# Fitting an antibody to a charged surface on an EF-hand protein

A surface rich in carboxylates poses a chemical problem for a binder. Water solvates these groups well, so covering them costs energy unless the binder supplies replacement partners. This site, on an EF-hand domain-containing protein from Glomeraceae, mixes such acids with lysines, amides and nonpolar side chains across helices and loops.

Target sequence: MSLNNNNISNDDENFLKDFLKDFYRQIIKIENYKKIENILIDWIKDYFIIKEKNSLMILQLMENHEEKENWFSSLIGFFYEFDIDDNNIMDKNKSLNFYLLSINNYKDKKLNSMYQLLNIIISKYLLSFYYYKDIISL

Starting antibody Fv: VH: QVQLQESGGGLVNLGGSMTLSCVASGFEFQFYSMSWVRQTPEKTLELVAAIKGYRGRKYYPDTLKGRVTISRDNAKKTLYLQMSSLNFEDTALYYCARISNGLHLLTYWGQGTTVTVSS VL: DIELTQSPPSLPVSLGDQVSISCRSSQSLVDSRGNNLLHWYLQKPGQSPKLVIYKASKLYSGVPDRFSGSGSGTDFTLKISRVAAEDLGLYFCSQYVQSPYTFGSGTKLEIK

Predicted complex (target, then binder):
Amino acid sequence: MSLNNNNISNDDENFLKDFLKDFYRQIIKIENYKKIENILIDWIKDYFIIKEKNSLMILQLMENHEEKENWFSSLIGFFYEFDIDDNNIMDKNKSLNFYLLSINNYKDKKLNSMYQLLNIIISKYLLSFYYYKDIISL
Amino acid sequence: QVQLQESGGGLVNLGGSMTLSCVASGFEFQFYSMSWVRQTPEKTLELVAAIKGYRGRKYYPDTLKGRVTISRDNAKKTLYLQMSSLNFEDTALYYCARISNGLHLLTYWGQGTTVTVSS
Amino acid sequence: DIELTQSPPSLPVSLGDQVSISCRSSQSLVDSRGNNLLHWYLQKPGQSPKLVIYKASKLYSGVPDRFSGSGSGTDFTLKISRVAAEDLGLYFCSQYVQSPYTFGSGTKLEIK
């Protein structure tokens, strides 16, 4: 039996849900896919400045969340791919594994919430750019 | 509500040492990078030191290296500044400030503690 | 070292005036993604500084829209369209692009 340490406040829970939705909204606004990563990195930096949130704290809230794999694996993966605020946490293998988690979980289950759907869509989208960079580097 | 309270200022002798403290409340102190900024009597602002929340990496301007130490105690939610070999140019109002993760922005500042170096 | 030179050093105003404050950098403040990393702080009388504008043109939370920022590279401007009493004080620009991290020389906005 794993112990669940996701004892977050309602305000923190609502922030994480809003962040996921707003990140998705940014993705669908972007027309220049070649700049998508830079646009998203800068957007997160500005978002956290305005919302007065700490990126490492938000990452830990997502990683400790009961639904981390189903709702937040896309965002967790993005934080490990790009190390948004120079916390020296970059880990591309961990990033890839988190992106794949949402996709693999979907294959085994039907959708239970909007947040799961957004997570899968975001993961597939970010994976396409992850693999695009690998193709170019060959 | 974010609050930063500096203390430890006062009169110090030329060539002496000082230790300043800043007690933080209203936020998860351990996740935030922190800094000391001083304001001279001429109102000039200078970054004195900074320390990262994660893994505690420290920054000092080259002109202050060797006589300044920044440290933190996350359990006490307290930031420290130690300076030695004080000179008249160290006379200033010393602020504790919280750094935004995004762009090293100083988004919350304390009220400051005054250090006066005299002979 | 990056020097930030502000002008004017003092700016007497009447309430309701439109004002501009200049900050010039000795070196470009553009990062690899095209952001202009110049920030503005206001220190009201008897208070500590507070962030007003970041990345040259973006308003920080709670800052009225009468404030605006512009400029790129080395030349930057903070503008207030209708000065209010709470806007009075000492304005600083700042950069964290290159060590040593520096603040501008300051501009005092005060009543005539």

The structures and binding effects described here are model predictions, and experiments might show something different. Numbering runs sequentially along each chain. Antibody residues carry the label VH or VL, and unlabelled residues belong to the target. Each variant is compared with the parent sequence, meaning the best design up to that point.

## The light-chain loops and their heavy-chain neighbors

VL R33N, in CDR-L1, scores about level with the parent sequence. The arginine forms a salt bridge with D42 and lies against N38, but also sits near the positive K45. Asparagine hydrogen bonds to N38 and D42 instead. Losing an attraction and a repulsion together may explain the tie, and the arginine stays.

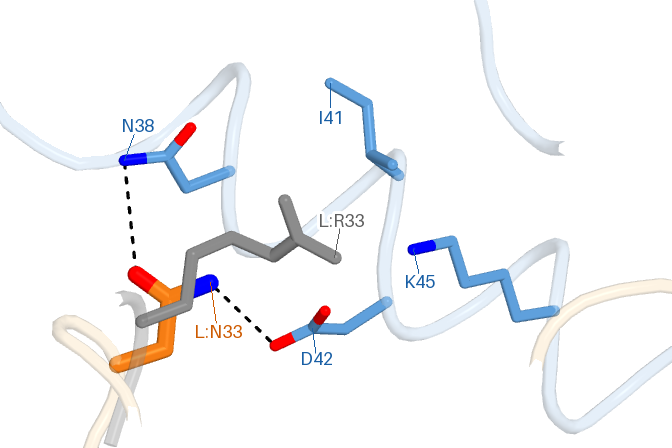
VL R33N beside target N38, I41, D42 and K45, with the old side chain gray, the new one orange and target residues blue. Throughout, dashed lines are the polar contacts of just the one model drawn; a bond that most other predictions lack is treated as absent in the text.

VH Y32L with VL Y60E is predicted to bind far worse. In the parent sequence, VH Y32 of CDR-H1 rests on N54, while VL Y60 of CDR-L2 covers I49 and hydrogen bonds to E52. The variant yields no reliable bound structure. A glutamate near E52 could be repelled, but the effects of the two mutations cannot be separated.

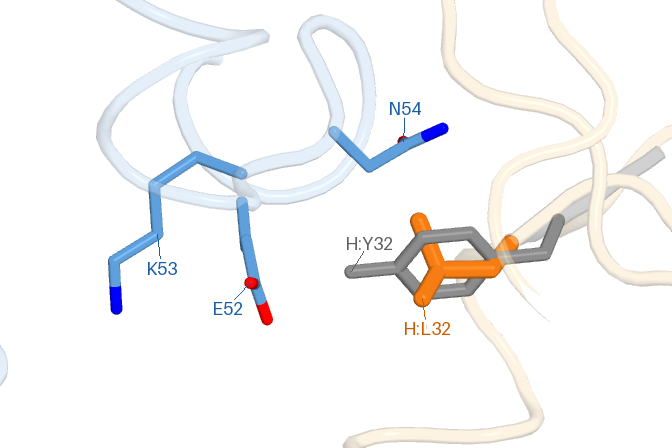
VH Y32L near target E52, K53 and N54.

VL L59F with VL Y96A is predicted to bind better and becomes the parent sequence. VL L59, in CDR-L2, only grazes I50, and the phenylalanine makes no persistent target contact. Neither residue at VL 96, in CDR-L3, makes one either, and the bond from VL Y60 to E52 disappears. The contacts do not explain this gain, and neither mutation can be credited alone.

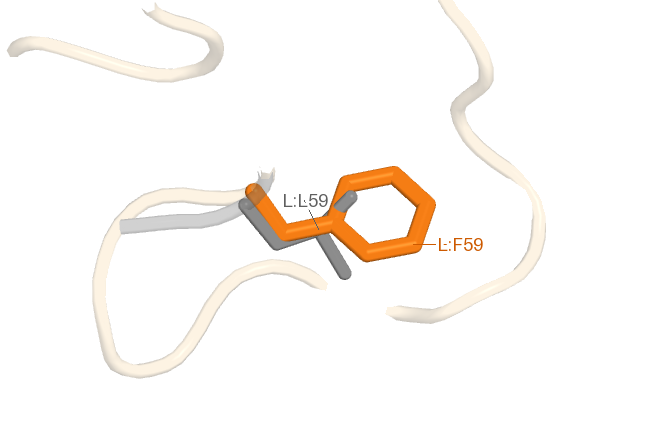
VL L59F, with no target residue near enough to be drawn.

VH F31T with VL Y60E is strongly disfavored by the calculation. In the parent sequence, the CDR-H1 phenylalanine lies across N54, L56, M57 and Q60, and VL Y60 covers I49. With both rings replaced, the model cannot place the antibody with confidence. VL Y60E is common to both such results, which makes it a suspect, although it is never tested alone.

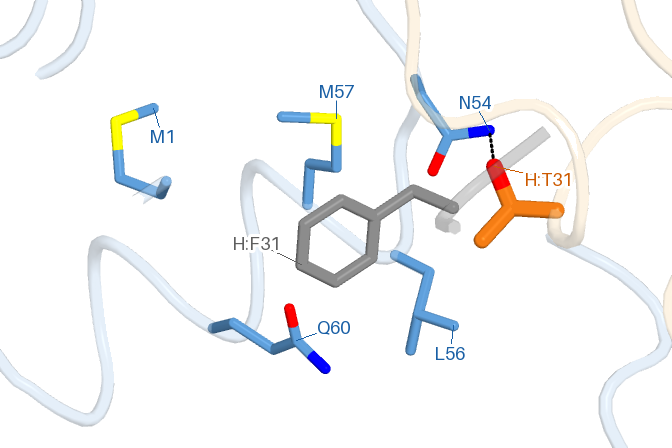
VH F31T near target M1, N54, L56, M57 and Q60.

## The acidic residues and the patch around M57

VH Y108R, in CDR-H3, leaves predicted binding essentially unchanged. The tyrosine leans on E52 and hydrogen bonds to it, whereas arginine forms a salt bridge, and VL Y60 regains its own bond to E52. An exposed ion pair often gains little over solvation by water, which may be the case here. The tyrosine is retained.

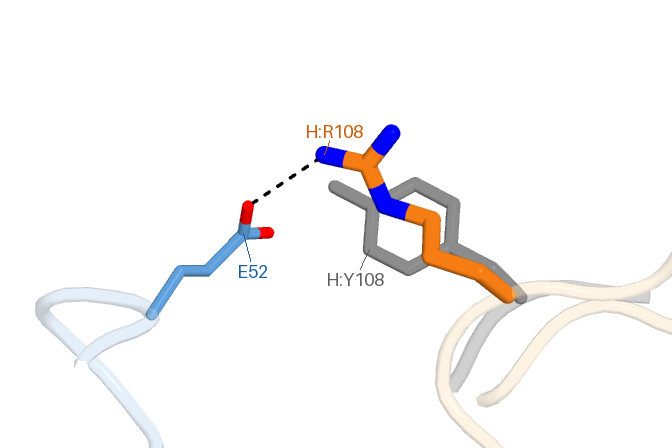
VH Y108R beside target E52.

VH Y32V with VH K52S is predicted to bind more weakly. Valine scarcely reaches N54, where the tyrosine rested. In CDR-H2, serine loses the hydrogen bond that lysine donated to the backbone of D86. Both replacements are probably too short, though their separate costs are unknown.

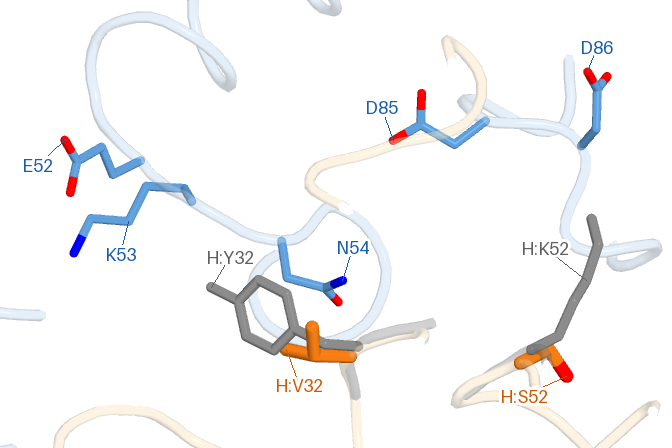
VH Y32V and VH K52S near target E52, K53, N54, D85 and D86.

VL N35W, in CDR-L1, scores below the parent sequence. Asparagine hydrogen bonds to D42, while tryptophan spreads over I41, D42 and K45, and VL R33 loses its salt bridge to D42. New salt bridges, from VL K55 to D42 and VH K52 to D86, do not rescue the variant. The indole plausibly crowds a well-matched polar arrangement.

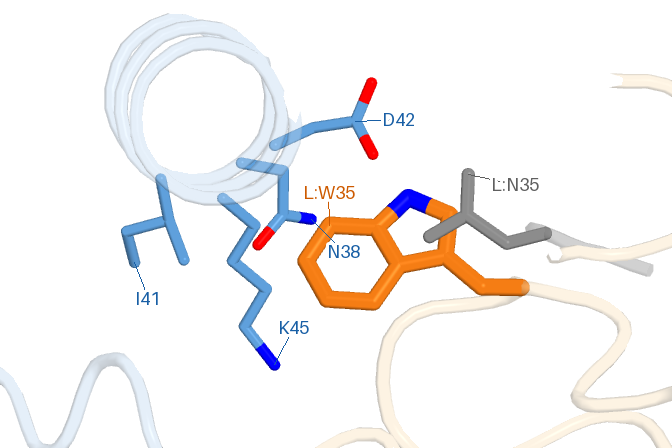
VL N35W beside target N38, I41, D42 and K45.

VH F31Y is predicted to bind about as well as the parent sequence and is not adopted. Tyrosine keeps the backbone hydrogen bond to N54 and the packing on L56 and M57, but no longer lies against N54 or Q60. Either ring appears adequate for this nonpolar patch.

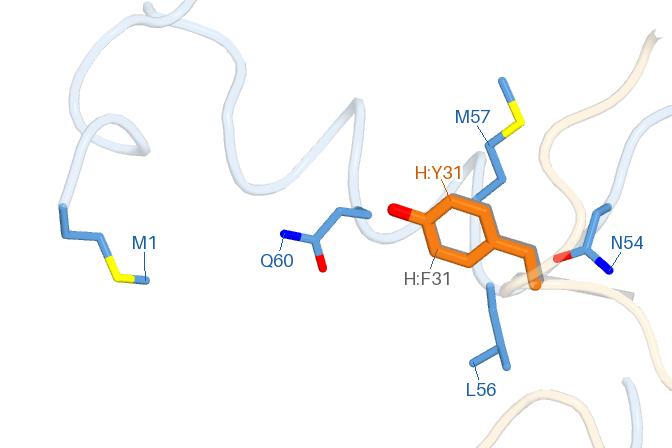
VH F31Y near target M1, N54, L56, M57 and Q60.

## CDR-H3 between the helix and the loops

VH L103Y is predicted to bind more tightly and is carried forward. Leucine makes only glancing contact with I49. Tyrosine packs against both I49 and K45 and hydrogen bonds to D42, although VL K58 loses its salt bridge to D46. These target residues line one helical face, and tyrosine seems to suit the mixture, offering a ring for the hydrocarbon portions and a hydroxyl for the acid.

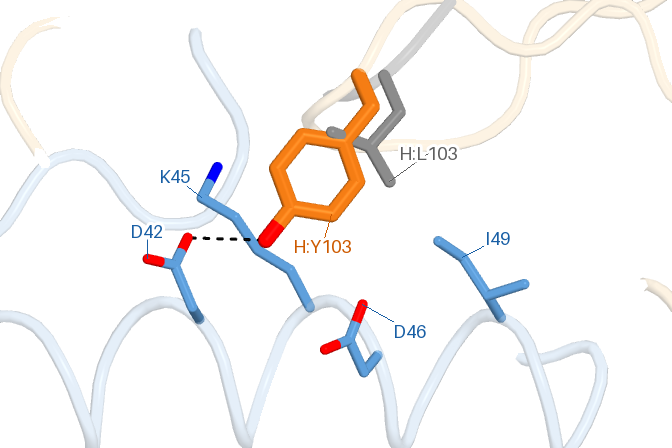
VH L103Y beside target D42, K45, D46 and I49.

VH Y54T with VH G102Y is disfavored by the calculation. The CDR-H2 tyrosine covers L56, N87 and I89, whereas threonine only hydrogen bonds to N87. At VH 102, glycine just brushes K45 and D86, while tyrosine contacts K45, F48, I49 and I84 and bonds to S55. The added contact brings no net gain, perhaps because the CDR-H2 ring matters more or because CDR-H3 needs glycine's flexibility.

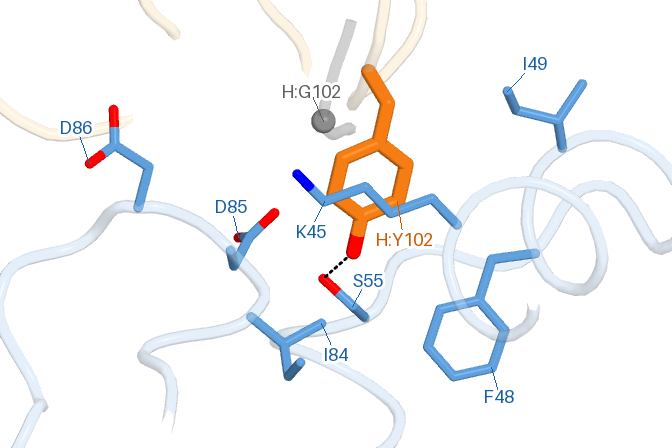
VH G102Y among target K45, F48, I49, S55, I84, D85 and D86.

VH N101D scores above the parent sequence and is kept. Asparagine touches N54 and hydrogen bonds to S55, whereas aspartate lies against D85, a surprising neighbor for another acid. Meanwhile, VH K52 gains hydrogen bonds to N87 and the D85 backbone, and the VH G102 backbone bonds to K45. The benefit may therefore be indirect, arising from how the neighboring residues settle.

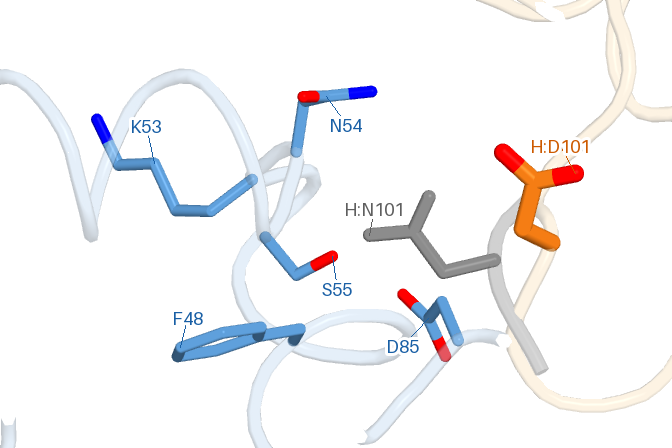
VH N101D near target F48, K53, N54, S55 and D85.

## The CDR-H1 edge

VH F31Y, made in this new parent sequence, scores about the same as it. Tyrosine preserves the phenylalanine's contacts with L56, M57 and Q60 and its backbone bond to N54, adding packing on N54 and a hydrogen bond to Q60. That bond may merely replace one to water. Phenylalanine stays.

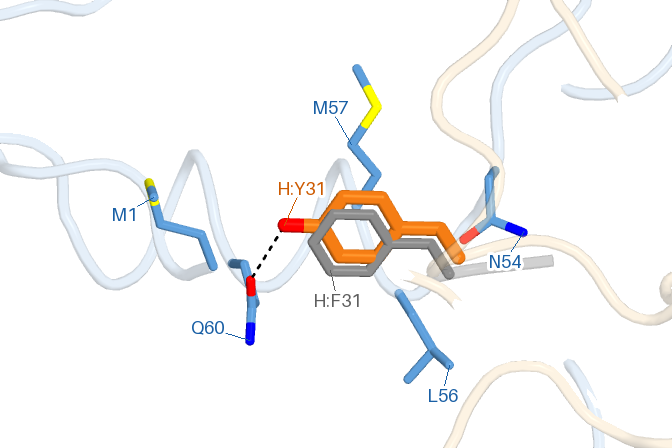
VH F31Y beside target M1, N54, L56, M57 and Q60.

VH Q30I makes no appreciable difference to predicted binding and is set aside. Neither side chain holds a lasting contact with the target, so the extra hydrophobicity presumably has nothing to act on. The hydrogen bond from VL Y54 to D46 also disappears without evident cost.

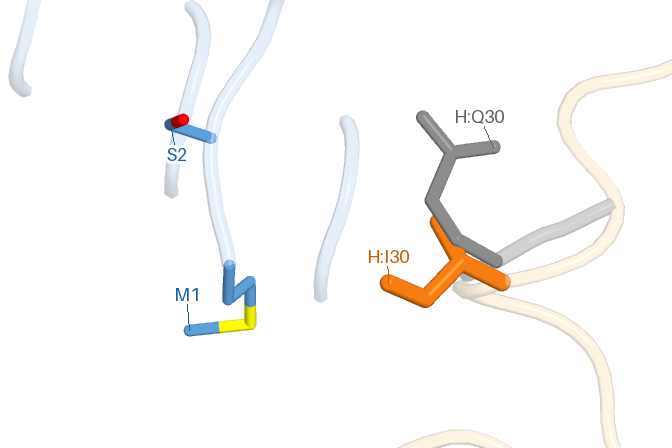
VH Q30I near target M1 and S2.

## The helical face from D42 to I49

VH Y103N with VL Y54L is predicted to bind much more weakly. Asparagine gives up the tyrosine's bond to D42 and packing on K45, and hardly reaches I49. At the framework position VL 54, leucine still touches I49 but cannot hydrogen bond to D46. Both mutations take a ring and a hydroxyl away from the same helix.

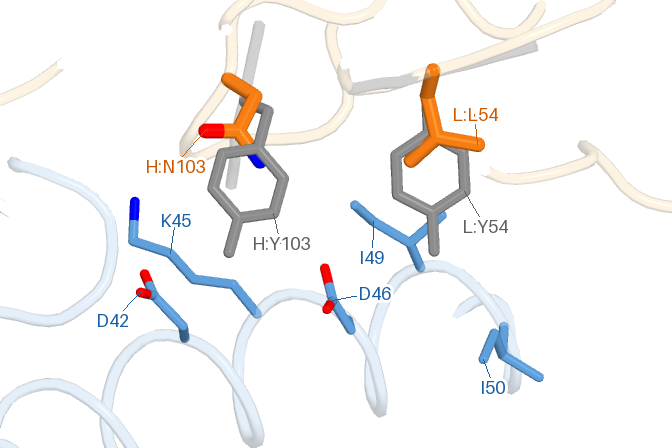
VH Y103N and VL Y54L beside target D42, K45, D46, I49 and I50.

VH G102Y with VH Y103V scores far below the parent sequence. The new tyrosine packs on K45, but the backbone hydrogen bond that glycine made to it is gone. Valine only skims I49 and offers D42 nothing. Moving the ring one position along the loop apparently cannot reproduce its role.

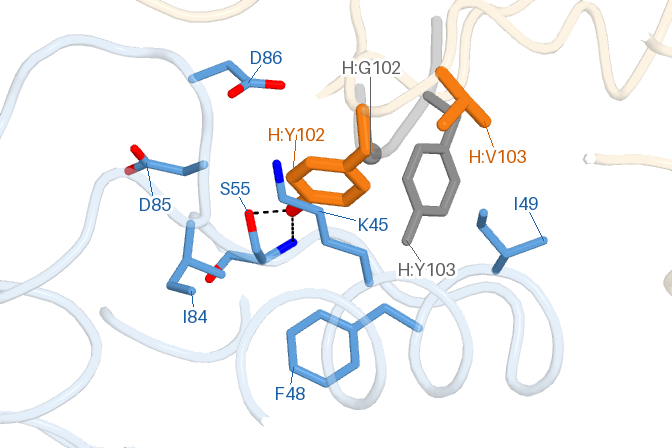
VH G102Y and VH Y103V near target K45, F48, I49, S55, I84, D85 and D86.

VH Y103N alone is predicted to bind worse. The tyrosine's contacts with D42, K45 and I49 shrink to a faint touch on K45. The bonds from VH G102 to K45 and VH K52 to N87 also vanish, leaving VH D101 close to the like-charged D85. This isolates the value of the tyrosine, and the larger drop with VL Y54L suggests that VL Y54 contributes too.

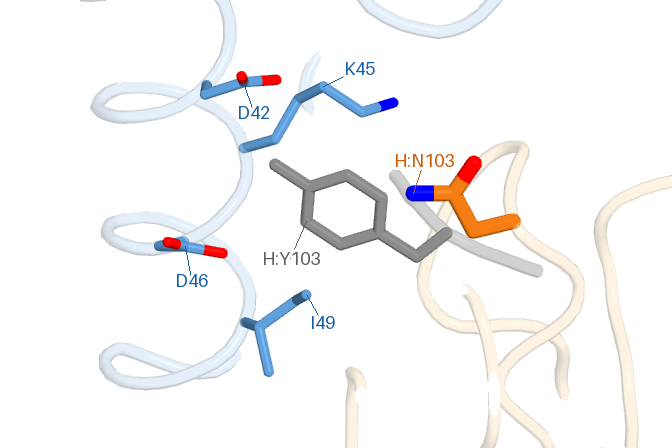
VH Y103N beside target D42, K45, D46 and I49.

## CDR-H1 around N54

VH F31N with VH Y32F is disfavored by the calculation. Asparagine keeps the backbone bond to N54 and contact with M57 but leaves L56 and Q60, and VH E28 also loses M57. Phenylalanine at VH 32 rests on N54 as tyrosine did. Losing the ring at VH 31 is the likelier cause, though the pairing prevents a firm assignment.

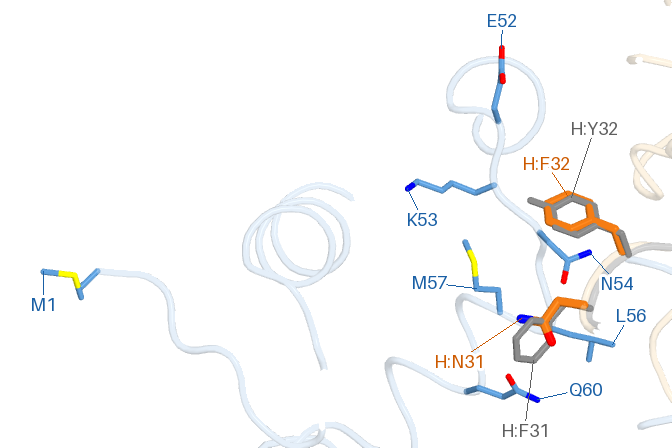
VH F31N and VH Y32F near target M1, E52, K53, N54, L56, M57 and Q60.

## The whole interface

The best design overall carries VH N101D, VH L103Y, VL L59F and VL Y96A. It is predicted to bind far better than the starting antibody, and its interface is modelled with confidence.

Final sequence: VH: QVQLQESGGGLVNLGGSMTLSCVASGFEFQFYSMSWVRQTPEKTLELVAAIKGYRGRKYYPDTLKGRVTISRDNAKKTLYLQMSSLNFEDTALYYCARISDGYHLLTYWGQGTTVTVSS VL: DIELTQSPPSLPVSLGDQVSISCRSSQSLVDSRGNNLLHWYLQKPGQSPKLVIYKASKFYSGVPDRFSGSGSGTDFTLKISRVAAEDLGLYFCSQAVQSPYTFGSGTKLEIK

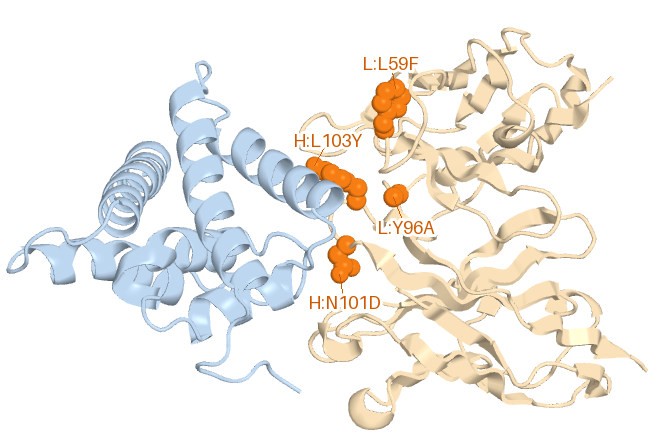
The final complex, with the target pale blue, the binder pale orange and side chains that differ from the start as orange spheres.

On the helical face, the predictions favor side chains that combine nonpolar surface with a hydrogen-bonding group. The clearest case is tyrosine at VH 103, which spans D42, K45 and I49 and outscores leucine and asparagine. VL Y54 and VL Y60 also cover I49, while VL R33, VL N35 and VL K55 supply polar partners for D42 and D46.

Around L56 and M57, the predictions favor an aromatic ring at VH 31, either phenylalanine or tyrosine, with VH Y32 and VH Y54 alongside. The loop from D85 to N87 is met by the long, positive VH K52 and VH R57, the latter forming a salt bridge with D86. Aspartate is nevertheless preferred to asparagine at VH 101, so charge matching alone is an incomplete guide.

The calculations argue against tryptophan at VL 35 and against shortening VH 103. On evidence from paired mutations only, they also discourage glutamate at VL 60, tyrosine in place of VH G102, and small replacements for the interface rings. An added salt bridge or hydrogen bond at E52 or Q60 brings no predicted gain by itself.